Interviewer: The target is the MI domain of Arabidopsis thaliana MA3 domain-containing translation regulatory factor 3: EVKKKIADILNEYVETGETYEACRCVRELGVSFFHHEVVKRALVTALENHAAEAPVLKLLNEAASENLISSSQMVKGFSRLRESLDDLALDIPSARTKFGLIVPKAVSGGWLDASFGYPSGE

The starting nanobody, numbered sequentially along its chain, is: QVQLVESGGGMVQPGGSLRLSCAASGFTFRNSWMHWVRRAPGKGPEWVSTILPDPDFTSYADSVEGRFTISRDNAKNTLYLQMNSLKPEDTALYYCAKIGGRRGFGGMGYWGQGTQVTVSS

Computed backbone of the complex, before any changes:
């Protein structure tokens, strides 16, 4: 049920562009230990829809800058997505390549720890 | 009331460059997600690029990544597309778009009349 709320928050965000409202909704979930699911679902949204990449990266950047989503939860979300890449690639052929392009952007943006590595092209 | 007016199109040879502009009025441009969309002859619309109110956040279709750069000047209410290394496949009518909170082209939105880009020898 929290996963459903997370999906609803992200779908609404992509429809409206309201970053502040999306962050407020995530905060209201009250389950900081599960924020990695927000990260994972947001990344899946970006992999499924290239037009959503910029919005998703902005959301995650804002969540980090507000101290809403912790660094450890960001890493966990990215790690969980990495574990799913083979399955995602069945439906999204470019998933591995796109994920490999997103990771450097997140590190450069300061919201993903630089020690997290996803080798491009593997 | 929403007005989007594209300009800067023309004819160029392969490998050439063009810079498209879109003058926006009738809405709060600096708070809007803005897009470039193109329509090649006989084809439906193809999303090209998106820029957020924070212009550091941009995204591009795979076909144009590395060659096109979207930018904006919020003080002038103007959206730009710098197109480099142009290919015949880039020939299309290019639209500036403000989509009313919906993803892609499945929702309500506002488009200009477009500016023609033709890439041929």
């Amino acid at each position: 049920e929290v996963k459903k709320k997370i999906a609803d928050i992200l779908n609404e965000y992509v429809e409206t562009g309201e970053t502040y409202e999306a962050c407020r909704c995530v905060r209201e979930l009250g389950v900081s230990f599960f924020h990695h699911e927000v990260v994972k679902r947001a990344l899946v949204t970006a992999l499924e829809n290239h037009a959503a990449e910029a919005p998703v990266l902005k959301l995650l950047n804002e969540a980090a800058s507000e101290n809403l989503i912790s660094s450890s939860q960001m890493v966990k979300g990215f790690s969980r997505l990495r574990e799913s890449l083979d399955d995602l690639a069945l439906d999204i052929p470019s998933a591995r390549t796109k994920f490999g392009l997103i990771v450097p952007k997140a590190v450069s943006g300061g919201w993903l720890d630089a020690s997290f590595g996803y080798p491009s092209g593997e | 009331q929403v007005q989007l007016v594209e300009s800067g199109g023309g004819m160029v040879q392969p490998g050439g460059s063009l810079r498209l502009s879109c003058a926006a009025s009738g809405f709060t441009f600096r708070n809007s997600w803005m897009h470039w969309v193109r329509r090649a002859p006989g084809k439906g619309p193809e999303w090209v690029s998106t820029i957020l109110p924070d212009p550091d956040f941009t995204s591009y279709a795979d076909s144009v990544e590395g060659r096109f750069t979207i930018s904006r000047d919020n003080a002038k209410n103007t959206l730009y597309l710098q197109m480099n290394s142009l290919k015949p496949e880039d020939t299309a009518l290019y639209y500036c778009a403000k989509i009313g909170g919906r993803r892609g082209f499945g929702g309500m939105g506002y488009w200009g009349q477009g500016t023609q880009v033709t890439v041929s020898s």

Designer: All structures and outcomes here are computed predictions, not measurements.

Interviewer: With W33->F + T58->V + G106->Y, one substitution in each CDR loop, is the binder predicted to become less sticky?

Designer: Yes, less sticky. Neither version has a reliable placement on the target, so contacts cannot explain why.

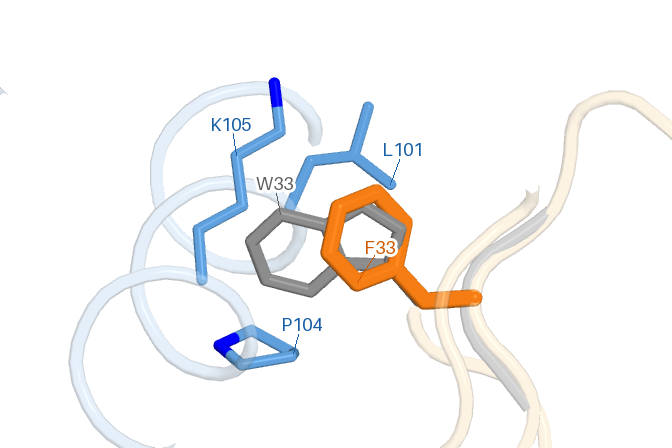
W33->F near target L101, P104 and K105 in the variant's pose, with the old side chain gray, the new orange and target residues blue. The close-ups each come from a single predicted structure, whose polar contacts are dashed; the description keeps to bonds found in a majority of the models.

Interviewer: Is T50->Y + F57->Q + S59->M, all in CDR2, worth pursuing?

Designer: No, it is predicted to bind worse than the start, and its position is also uncertain.

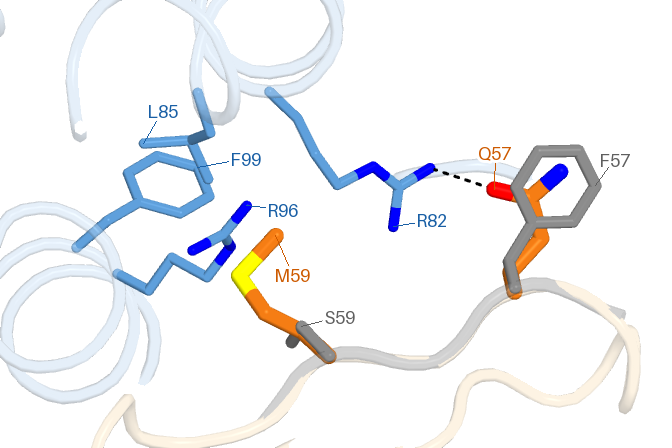
S59->M and F57->Q overlaid in the variant's pose, with target R82, L85, R96 and F99.

Interviewer: Does L52->K, in CDR2, raise, lower or preserve predicted binding?

Designer: It lowers it, again with no dependable contacts to interpret. The start remains the working design.

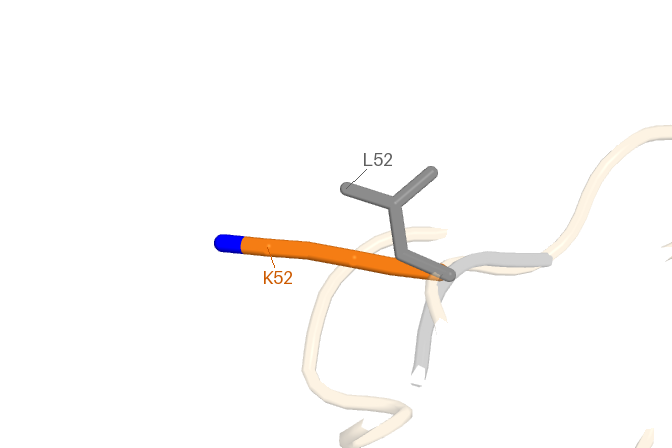
L52->K overlaid in the variant's pose, with no target residue close enough to draw.

Interviewer: Is R103->K, in CDR3, a gain or a loss?

Designer: A predicted gain, and it becomes the working design. The binder now takes a definite position, with K103 grazing target T16, G17 and E18. Lysine keeps the positive charge with a smaller end group, but such light contact hardly explains the improvement.

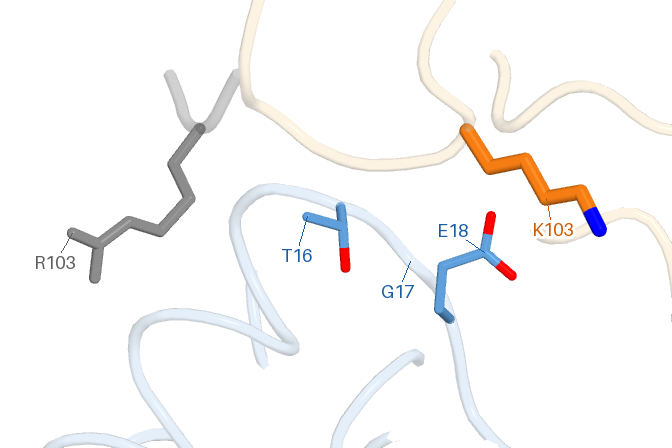
R103->K overlaid in the variant's pose, with target T16, G17 and E18.

Interviewer: Binder S59 hydrogen-bonds to the backbone of target H50 and A51 and rests against E53. Is S59->T beneficial?

Designer: No, it is predicted to be very detrimental, and the placement becomes uncertain. Threonine keeps the hydroxyl, but its extra methyl, branching close to the backbone, may crowd the target helix.

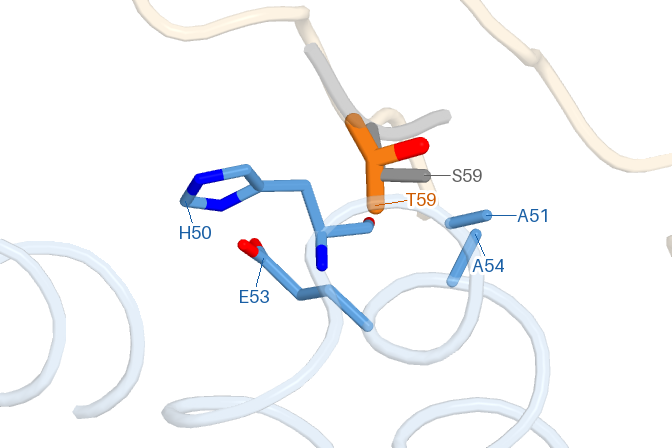
S59->T beside target H50, A51, E53 and A54.

Interviewer: In CDR3, I99 has no steady contact, while G106 makes a backbone-to-backbone hydrogen bond with target E15. What does S59->N + I99->T + G106->N do to affinity?

Designer: It raises predicted affinity, and all three carry forward. N59 hydrogen-bonds to both the backbone and side chain of target H50, still resting against E53. T99 meets target T16, and N106 hydrogen-bonds to target N49. The binder shifts, bringing its W33 against target Y13 and losing the salt bridge from its E65 to target K98. Small polar side chains plausibly suit these polar partners, but no single substitution can take the credit.

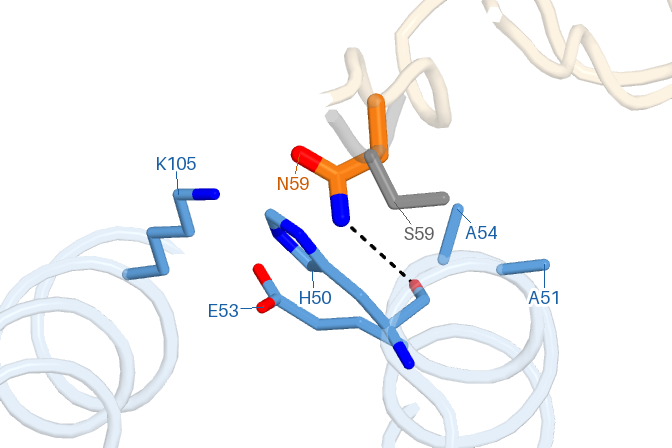
S59->N with target H50, A51, E53, A54 and K105.

Interviewer: Binder F57 lies against target L57, K58 and N61, T99 touches target T16, and R102 in CDR3 has no steady partner. Does F57->D + T99->N + R102->H make the binder less sticky?

Designer: Yes, far less in the prediction, with no reliable placement. Swapping an aromatic ring for a charge beside the target's leucine may be costly, though the other substitutions could contribute.

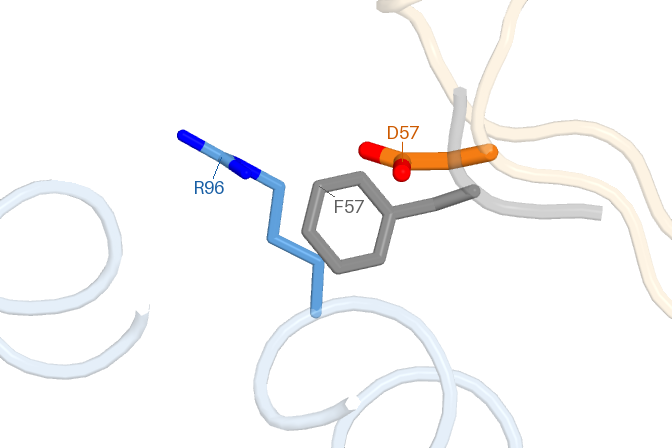
F57->D overlaid in the variant's pose, with target R96.

Interviewer: Binder P53, in CDR2, has no steady contact. Is P53->D worth pursuing?

Designer: Not by itself; predicted binding is about unchanged, so the working design stays. D53 forms a salt bridge with target K58, but binder D54 loses its own, suggesting one acid simply replaces another. Binder N59 gains packing against target H50, and the backbones of binder Y60 and G107 gain hydrogen bonds to target H50 and E15, respectively, while W33 loses contact with target V14.

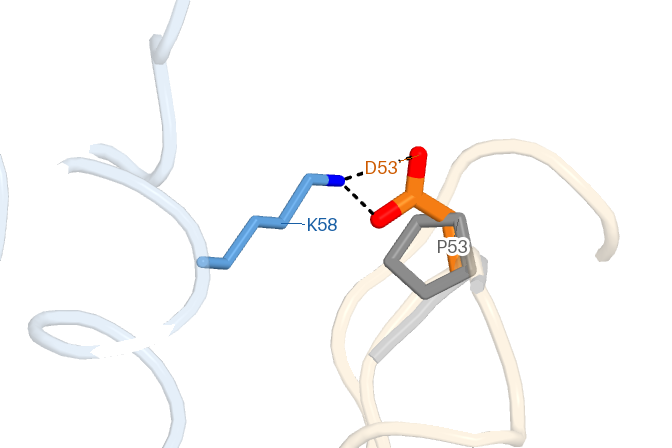
P53->D beside target K58.

Interviewer: Binder W33, in CDR1, sits against target Y13, V14, G17 and P55, while N59 holds target H50 and T99 touches target T16. Does W33->I + N59->S + T99->N raise, lower or preserve binding?

Designer: It sharply lowers predicted binding and leaves the position unresolved. Isoleucine probably cannot span the surface that tryptophan's broad rings cover, although all three substitutions alter contacting residues.

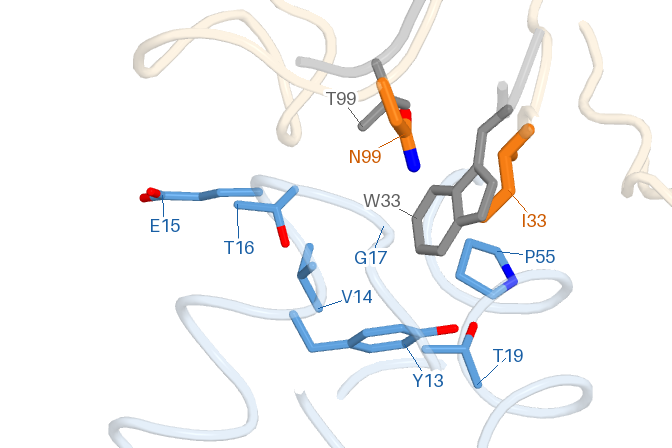
W33->I and T99->N with target Y13, V14, T16, G17 and P55.

Interviewer: W33->Y + R102->N + N106->I changes that tryptophan, the unengaged arginine and the asparagine bonded to target N49. Gain or loss?

Designer: A large predicted loss, without a trustworthy placement. Tyrosine is aromatic but smaller than tryptophan, and isoleucine's side chain cannot hydrogen-bond. Either could matter.

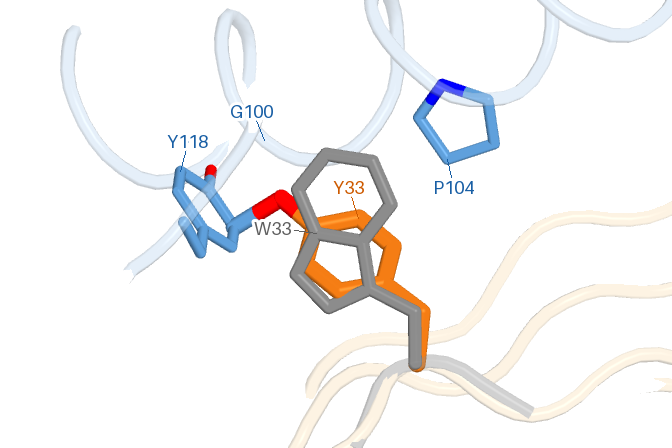
W33->Y overlaid in the variant's pose, with target G100, P104 and Y118.

Interviewer: Binder T50 brushes target A51, T99 meets target T16, and G107 in CDR3 skims target V14 and E15. Can T50->Y + T99->R + G107->R be regarded as beneficial?

Designer: No, it is modelled as very detrimental, and no clear arrangement emerges. Each substitution puts a large side chain where a small residue lies close to the target, so crowding is a reasonable guess.

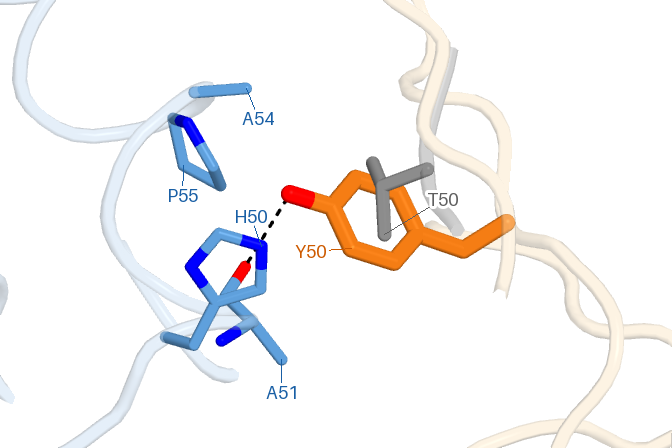
T50->Y with target H50, A51, A54 and P55.

Interviewer: W33->E + N59->H + G100->R alters the packed tryptophan, the partner of target H50, and a CDR3 glycine grazing target E15. What happens to affinity?

Designer: Predicted affinity falls steeply, and the placement is uncertain. Glutamate seems ill suited to the largely nonpolar patch under W33, though the added bulk at the other positions may also hurt.

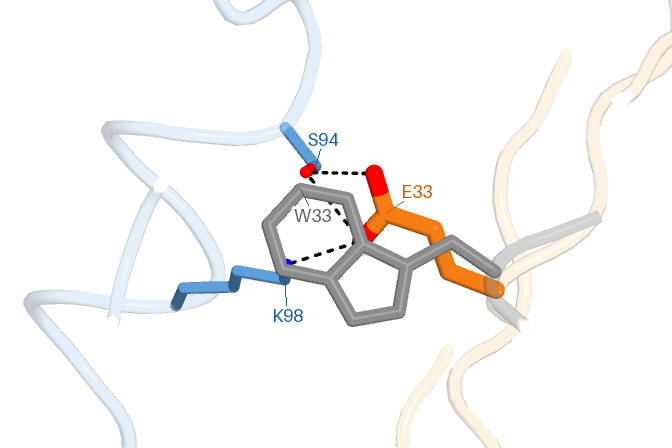
W33->E overlaid in the variant's pose, with target S94 and K98.

Interviewer: Binder P53 still lacks a steady partner, and T58 only brushes target A54. Does P53->D + T58->I make the binder less sticky?

Designer: No, it is predicted to be far stickier and becomes the working design. D53 again takes over the salt bridge to target K58 from binder D54. Since P53->D alone changes little, the gain points to T58->I, at least alongside D53. Yet I58 also only brushes target A54, so contacts don't explain it. Isoleucine might help support the shape of CDR2.

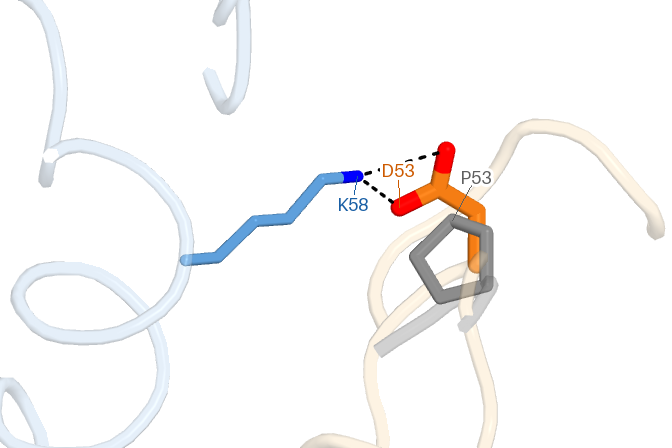
P53->D with target K58.

Interviewer: Binder L52 nestles against target A54, P55 and K58, T99 meets target T16, and N106 now just skims target V14, N49 and A51. Is L52->K + T99->W + N106->S worth pursuing?

Designer: No, it is expected to bind far worse, with no dependable placement. Lysine would bring positive charge into a nonpolar contact beside target K58, and tryptophan may be too large for position 99. Their effects cannot be separated here.

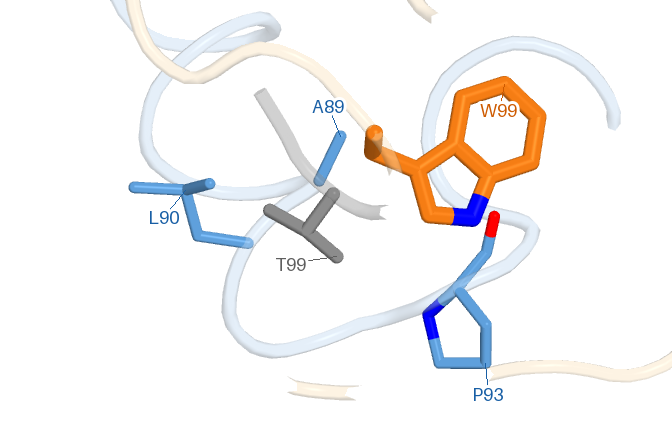
T99->W overlaid in the variant's pose, with target A89, L90 and P93.

Interviewer: Binder N59 bonds to target H50, K103 grazes target E15, and N106 has those light contacts. Does N59->S + K103->R + N106->F raise, lower or preserve binding?

Designer: It lowers predicted binding. S59 only brushes target H50, A51 and A54, and R103 has no steady contact. F106 rests against target N49, and binder G100 gains a backbone-to-backbone hydrogen bond with target E15, but these may not make up for the hydrogen bonds lost at position 59.

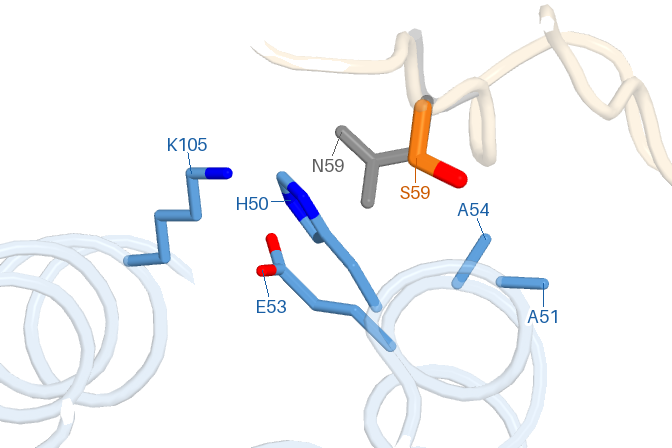
N59->S with target H50, A51, E53, A54 and K105.

Interviewer: Binder L52 and F57 both touch target K58, with the leucine also against target A54 and P55 and the phenylalanine against target L57 and N61. Is L52->Y + F57->Y a gain or a loss?

Designer: A large predicted loss, and the position becomes unclear. A ring may not fit at 52, or the added hydroxyl at 57 may be buried without a partner.

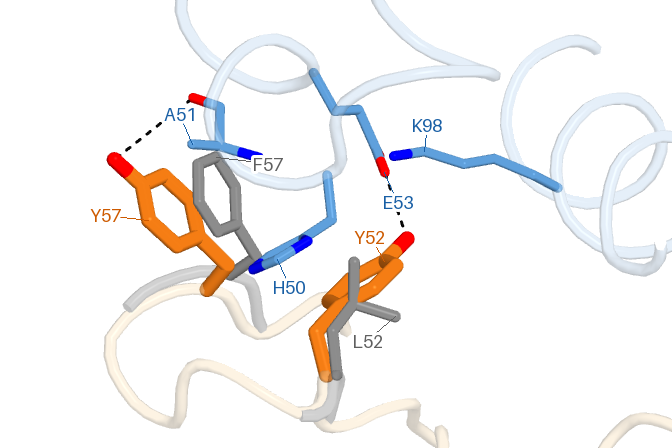
L52->Y and F57->Y overlaid in the variant's pose, with target H50, A51, E53 and K98.

Interviewer: Which design comes out best overall?

Designer: The one carrying P53->D + T58->I + S59->N + I99->T + R103->K + G106->N. It is predicted to bind far better than the start, with a confidently modelled interface: QVQLVESGGGMVQPGGSLRLSCAASGFTFRNSWMHWVRRAPGKGPEWVSTILDDPDFINYADSVEGRFTISRDNAKNTLYLQMNSLKPEDTALYYCAKTGGRKGFNGMGYWGQGTQVTVSS

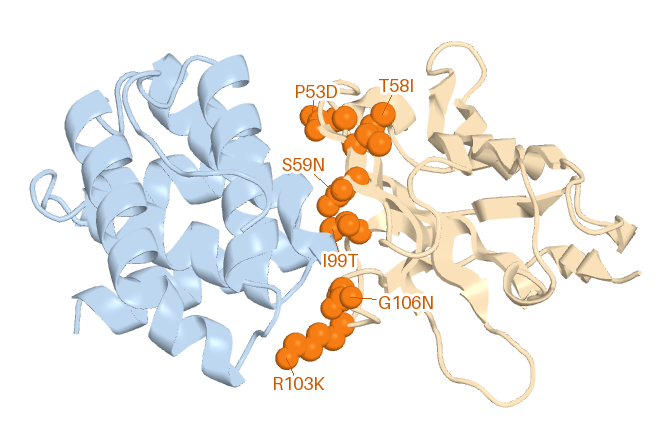
The final complex, with the target pale blue, the binder pale orange and side chains that differ from the start as orange spheres.

Interviewer: What does this target want from a binder?

Designer: The predictions favor nonpolar packing against its helices. Binder W33 covers target Y13, V14, G17 and P55, the binder's framework W47 lies against target H50 and A51, and binder L52 and F57 meet the stretch from target A54 to N61.

Around that core, they favor asparagine at binder position 59 to hydrogen-bond with target H50, and a small residue like threonine at 99 against target T16. An aspartate at binder 53 or 54 pairs with target K58. Isoleucine at binder 58, alongside D53, and lysine at 103 are favored for reasons their contacts leave unclear.

The predictions argue against threonine at binder 59. They also disfavor variants that shrink W33, put charges or tyrosines at 52 and 57, or add bulk at 50, 99, 100 and 107, though those warnings rest mostly on combined substitutions.